# Substitutions in a minibinder against a Veronia acetyltransferase

Target, an acetyltransferase from Veronia (possibly a single domain): MQFVPVDLSRHLSLCLGFRKDAYQLSFGHTEGFDEDITKNWYQAISTHPDVGFYLVMNKGECIGQVEFRNALEDHEGVLFGHINLLYLIPEYRHKGLGEQLQQYALNAFKARGCKKATLRFYWNNTGGKKFYQKHGWRPVGHEGPKGQLMELFLDTWPS

Starting minibinder, 63 residues: RRRDFFIVQVPSPDGKTRRFLVEFPSGFDLTFNLKIDDGKTDEDDIKYVEKIVEYFAYFFYRR

Here is the predicted structure of the unmutated complex.
Amino acid sequence: MQFVPVDLSRHLSLCLGFRKDAYQLSFGHTEGFDEDITKNWYQAISTHPDVGFYLVMNKGECIGQVEFRNALEDHEGVLFGHINLLYLIPEYRHKGLGEQLQQYALNAFKARGCKKATLRFYWNNTGGKKFYQKHGWRPVGHEGPKGQLMELFLDTWPS
Amino acid sequence: RRRDFFIVQVPSPDGKTRRFLVEFPSGFDLTFNLKIDDGKTDEDDIKYVEKIVEYFAYFFYRR
């Protein structure tokens, strides 16, 4: 499995398609998915030195996408990373490959000295719930309009 | 606890876009470049940048 940096001049349509499918998985529909908003977000993050923005390749096939923000500071000055997307196409789900996407992001965070990682998901995403609970993610506060904030401390990360 | 972001319009080098810097409390800063459209004002573009950030950002909402 290889992680290839996204090149928006070549990969924009592919990335938009994956993000739309990820939207469908979270909400059960695509009515709120906005291509222009997503495009402008990608244009902003693709030039940021602390953003991870990768296609996931397997034997020449593009099978997913990983997005994360590295070396963020919380209100106490603690460094953390935030996972925006871990995406696999349907054929590659539930086969242990999601763990490799997560490990890639977490290793990037550790390399920058981050103490913890965060992400958001909705509790009604039962596949996501099972995955994050299995890997030691814990909820912070309650689920809001943008989902449930989850936290993982990297010094005690069980691999 | 409440977390916010700030949007500042900054100079555009080419006159064809409006440039906005978004600053997050986490120290993560983004630059958005929006094409100038005769039907849109600076305020319209600021609201659009807010919408993009709220769509993708990890904000804690006030209850």

The site includes a helical face of the target bearing I37, W41 and A44, a patch formed by H48, V51, R69 and L72, and the loop residue K146. The binder meets it with its third strand, its helix and the adjoining loops.

All structures and effects come from a predictive model, and real binding may differ. Each round makes substitutions in the binder and compares the result with the parent sequence, the best design so far.

## Round 1: D29Y + E54D + Y61M

These substitutions are predicted to diminish binding. Binder positions 29 and 54 keep their backbone hydrogen bonds, but loop residue 61 leaves target K146 and only grazes R120. The binder shifts, and its S26 loses target L72 and E73. No single substitution can be blamed.

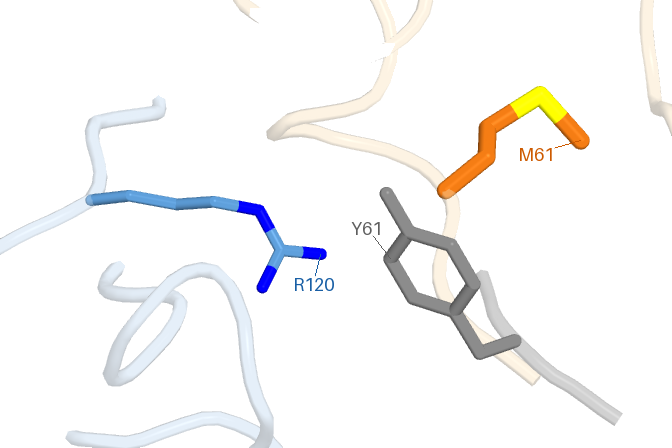
Y61M near target R120, with the old side chain gray, the new one orange and target residues blue. Throughout, dashed lines are the polar contacts of just the one model drawn; the text follows the consensus of the predictions, so the two can differ.

## Round 2: A57S

Predicted binding is essentially unchanged by A57S. Neither side chain at this helix position makes steady contact with the target, so the added hydroxyl has no evident partner there.

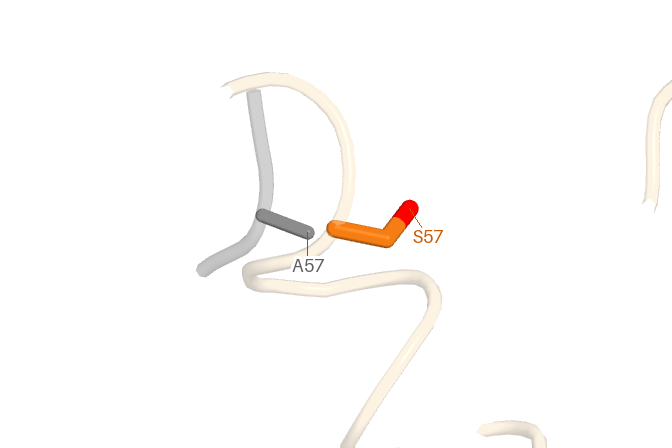
A57S, with no target residue close enough to draw.

## Round 3: F6Y

F6Y is level with the parent sequence by the score. This first-strand position stays off the interface, and a new contact elsewhere, between binder Y55 and target D34, brings no clear benefit.

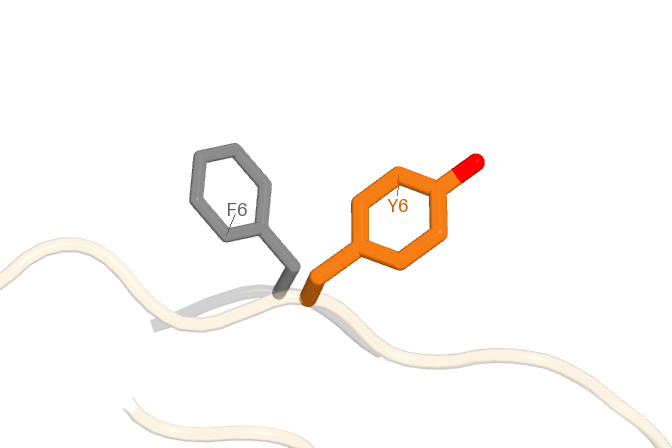
F6Y, with no target residue in range.

## Round 4: S26W

S26W leaves predicted binding about the same. The loop serine rests on target L72 and forms a backbone hydrogen bond with E73, whereas tryptophan merely brushes E73 in a shifted pose. Those serine contacts therefore appear dispensable here.

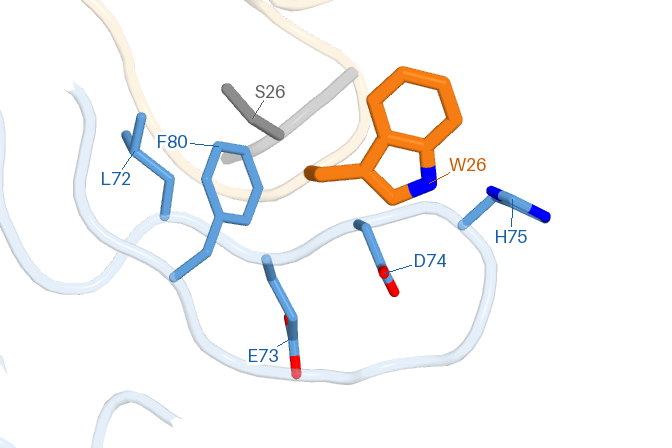
S26W beside target L72, E73, D74, H75 and F80.

## Round 5: R63Q

R63Q has little predicted effect on binding. It removes a positive charge from the binder's last residue. The pose moves, but neither side chain settles against the target.

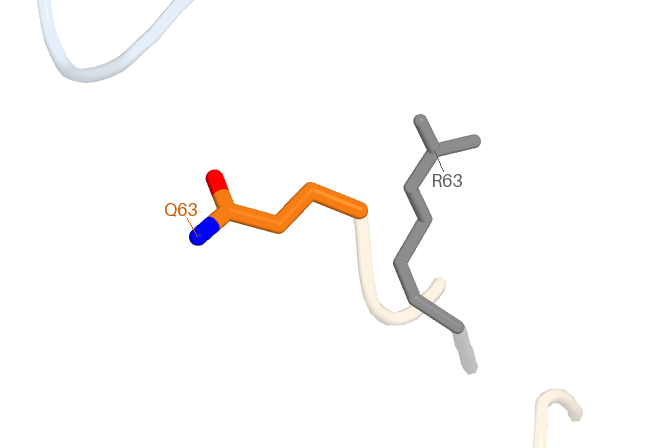
R63Q, with no target residue nearby.

## Round 6: Y48A + Y55A + Y58H

Predicted binding is far weaker, and the model cannot place the variant reliably. In the parent sequence, helix residues Y48 and Y55 both lie against target I37, and Y55 hydrogen-bonds to the target's G32 backbone. Two alanines probably leave I37 poorly covered, although the loop substitution Y58H may also contribute.

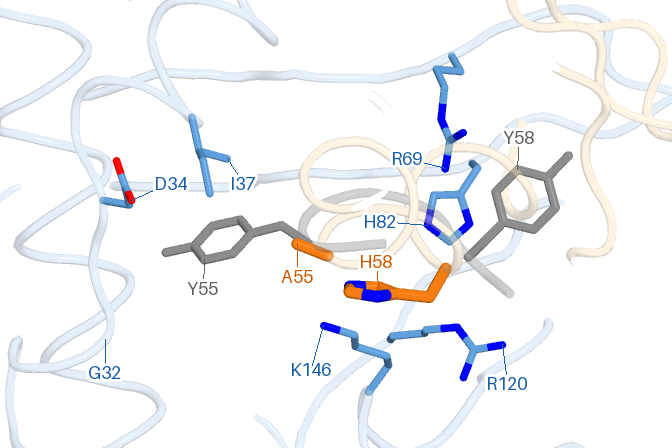
Y55A and Y58H laid onto the earlier pose, with target G32, I37, R120 and K146.

## Round 7: Y61D

Y61D is predicted to boost binding. The tyrosine lies against target K146, while the aspartate only grazes R120; binder Y55 also gains contact with target D34. A negative charge may suit this basic neighborhood, but no salt bridge appears, so the contacts explain little. This variant becomes the parent sequence.

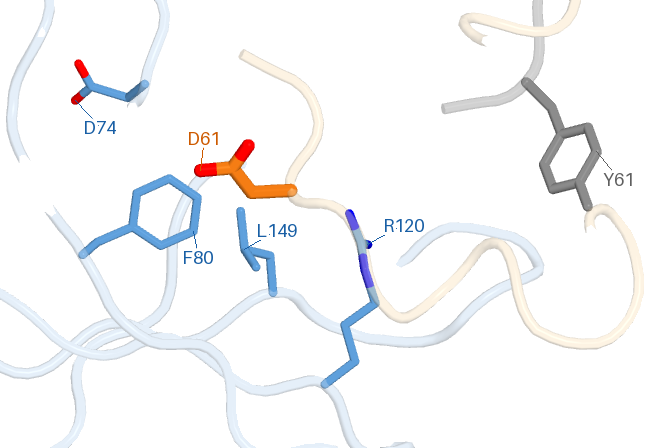
Y61D near target D74, F80, R120 and L149.

## Round 8: Y55E + F56D + D61Y

This combination is far inferior by the score. Binder E55 keeps only glancing contacts. D56 forms a salt bridge with target R19 and still touches W41, but loses the phenylalanine's packing on I37 and T38. In the shifted pose, binder Y61 lands on target A22, L25, S26 and N125.

Replacing a nonpolar ring with a carboxylate is plausibly costly at 56, though this round also undoes the favorable Y61D.

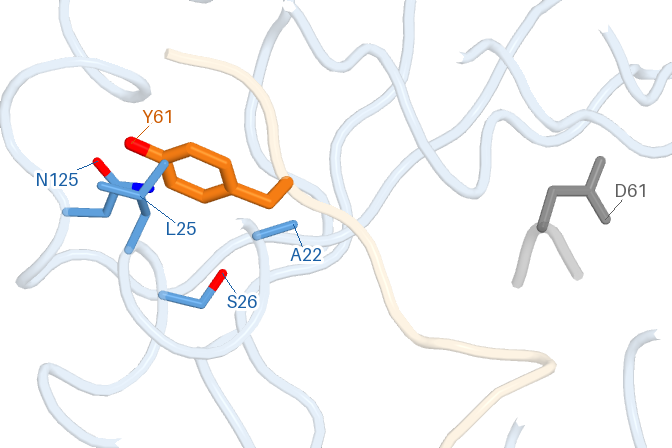
D61Y against target A22, L25, S26 and N125.

## Round 9: F56Y

Predicted binding holds steady with F56Y. The helix residue keeps its ring against target I37, T38 and W41, reaches R19 and adds a hydrogen bond to T38 as the pose shifts. A hydrogen bond need not bring a net gain, since its partners must give up bonds to water. The parent sequence retains F56.

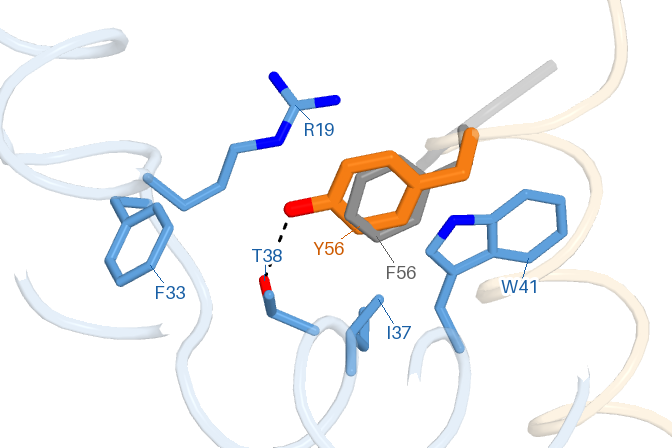
F56Y among target R19, F33, I37, T38 and W41.

## Round 10: D29T + Y58P + D61Y

Together these are predicted to diminish binding. Binder T29 preserves the backbone bond to target H48, while position 58 moves from target K146 to R120. The pose shifts, separating binder S26 from target L72 and E73, and binder L30 from target A44. Proline may constrain the loop, but the loss of D61 could also account for the result.

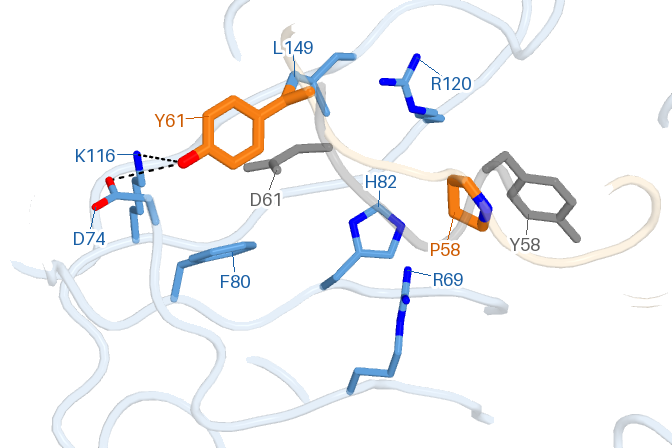
D61Y and Y58P near target D74, F80, R120 and L149.

## Round 11: F28H + F59M + D61Y

The variant's predicted binding is much weaker. On the third strand, F28 spans target H48, V51, R69 and L72. Histidine gains a hydrogen bond to R69 but loses the nonpolar V51 and L72. Binder M59 now touches target L72, and the backbone bonds from binder S26 and D29 disappear. The patch may prefer a nonpolar ring, although F28H is not separated from the two loop substitutions.

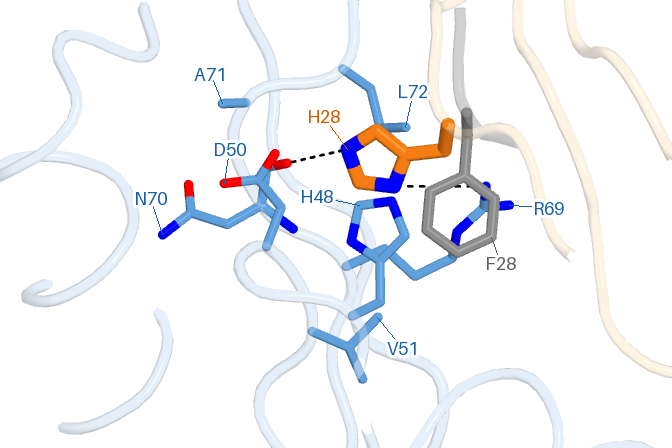
F28H facing target H48, V51, R69 and L72.

## Round 12: Y48F + Y55E + F56Y

These three helix substitutions are superior by the score. F48 gives up a hydrogen bond to the target's I37 backbone but lies across D36, I37 and N40. E55 trades hydrogen bonds to target G32 and D34 for a salt bridge with K146, while still touching I37. Y56 keeps the aromatic packing and hydrogen-bonds to target T38 and, through the backbone, N84.

As the pose shifts, binder A57 engages target W41 and R69, while binder L30, F32 and I52 each shed a contact. F56Y alone is neutral, so the gain seems to need at least one of its companions. Y55E also appears in round 8, showing that a substitution in a poor variant can belong to a better one. All three are carried into the parent sequence.

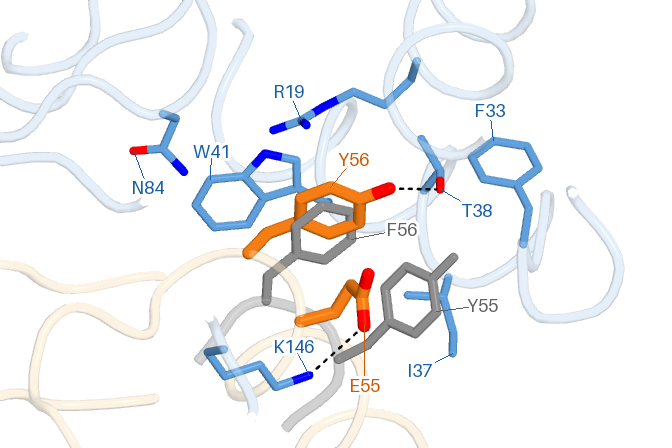
F56Y and Y55E with target R19, I37, T38, W41, N84 and K146.

## Round 13: E23K + V53A + R62D

This set makes no appreciable difference to predicted binding. Binder positions 23, on the second strand, and 53, on the helix, stay off the interface. D62 forms a salt bridge with target R120, but a charge pair at a chain end may be too mobile to add much.

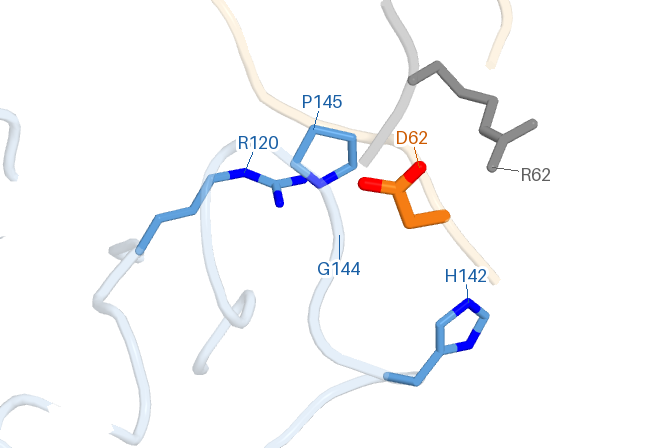
R62D near target R120, H142, G144 and P145.

## Round 14: F6E + S26N + N33D

By the score, the variant roughly matches the parent sequence. Binder N26 reproduces serine's contacts with target L72 and E73, as a backbone hydrogen bond need not depend on the side chain. Position 6 remains off the interface, and position 33 loses only a faint contact with target N40.

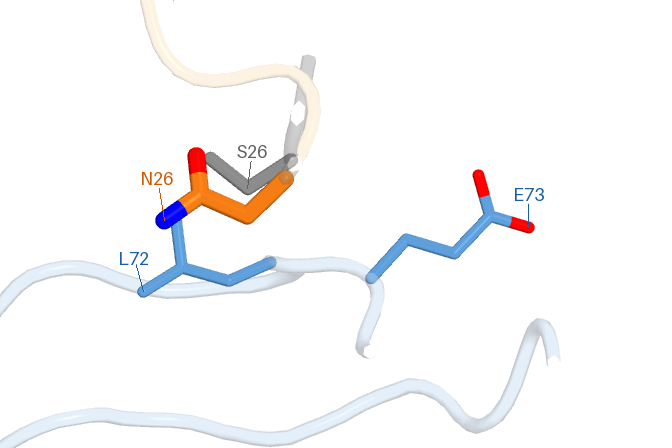
S26N beside target L72 and E73.

## Round 15: S26N + V53A + Y58I

This trio is predicted to diminish binding sharply, leaving no dependable pose. In the parent sequence, loop residue Y58 lies against target R120 and K146. Since S26N and V53A are each tolerated in other combinations, the cause could be Y58I or an interaction among the substitutions.

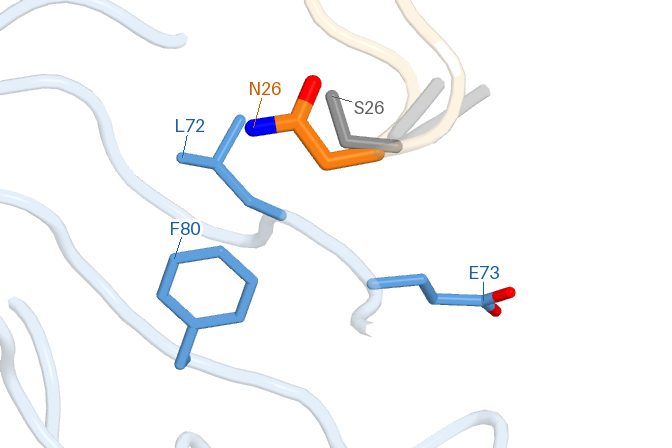
S26N laid onto the earlier pose, near target L72, E73 and F80.

## Round 16: L30W

L30W makes predicted binding far weaker. The third-strand leucine sits against target W41 and A44. Tryptophan touches more residues, namely W41, I45, H48, V51 and R69, but loses A44. Binder F28 also loses target H48, and binder S26 lets go of target L72 and E73. The large indole probably intrudes on the space used by F28 and unsettles the strand.

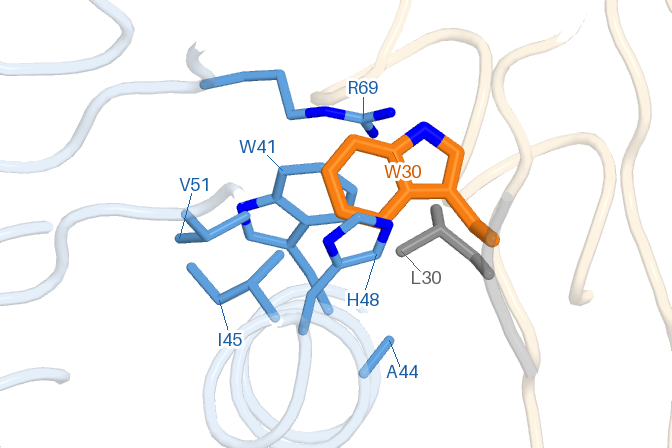
L30W among target W41, A44, I45, H48, V51 and R69.

## Round 17: S26N

On its own, S26N leaves predicted binding about where it was. The contacts with target L72 and E73 persist, and binder F60 picks up target L149. This agrees with the tolerance seen in round 14.

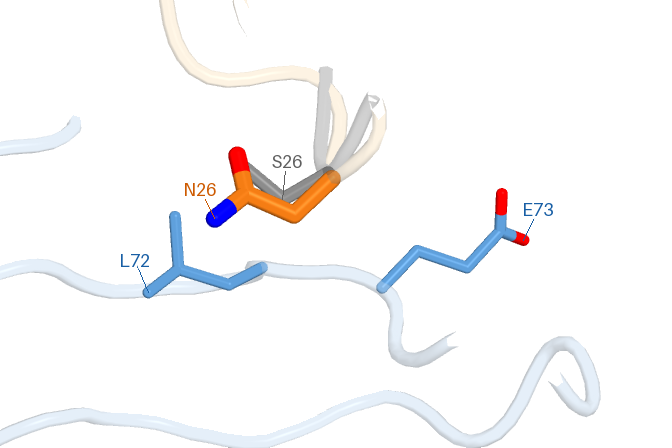
S26N next to target L72 and E73.

## Round 18: Y58I

Y58I alone is comparable to the parent sequence by the score. Isoleucine gives up the packing on target R120 and K146, only skimming R69 and R120, while binder F59 gains target R69 and L72, perhaps compensating. The large loss in round 15 thus seems to arise from the combination, for reasons the contacts do not reveal.

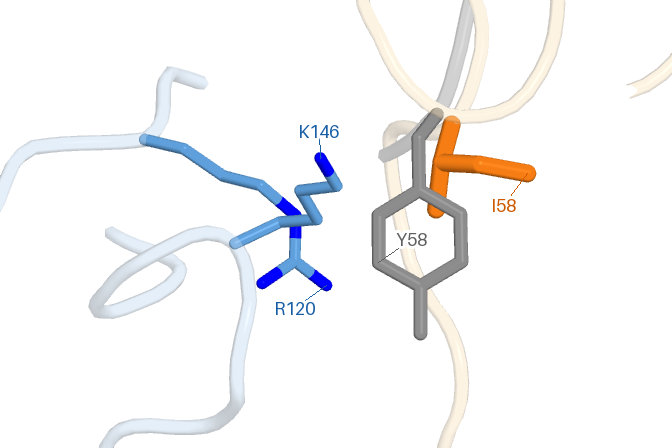
Y58I near target R120 and K146.

## The final design

The best design comes from round 12 and carries Y48F + Y55E + F56Y + Y61D. Its interface is confidently modelled, and its predicted binding is far stronger than that of the starting design.

Final sequence: RRRDFFIVQVPSPDGKTRRFLVEFPSGFDLTFNLKIDDGKTDEDDIKFVEKIVEEYAYFFDRR

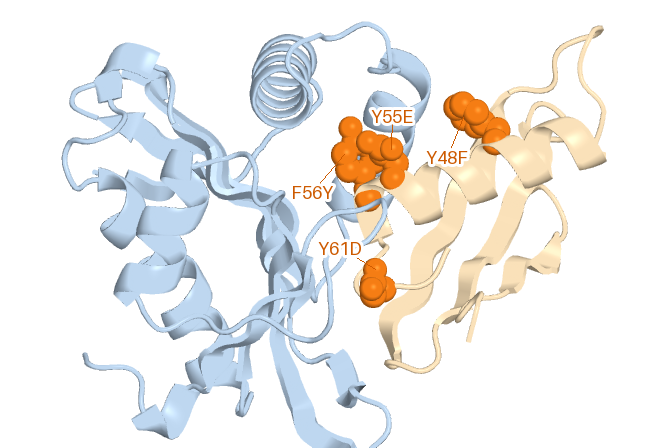
The final complex, with the target pale blue, the binder pale orange and the substituted side chains as orange spheres.

## What the predictions favor

The predictions favor nonpolar coverage of target I37 and W41, supplied by binder F48, I52 and an aromatic ring at 56. On the third strand, they favor a medium-sized leucine at 30 against target W41 and A44, and probably phenylalanine at 28 against target V51 and L72.

Near target K146 and R120, acidic residues appear suitable. Aspartate at binder position 61 is the only substitution that helps alone, and glutamate at 55 is favored together with F48 and Y56. Binder positions 6, 26, 58 and 63 tolerate the single substitutions tried.

The predictions argue against tryptophan at 30 and tyrosine at 61. On the weaker evidence of combined substitutions, they also disfavor aspartate at 56, histidine at 28 and alanines at both 48 and 55. Even separately tolerated substitutions need to be checked together.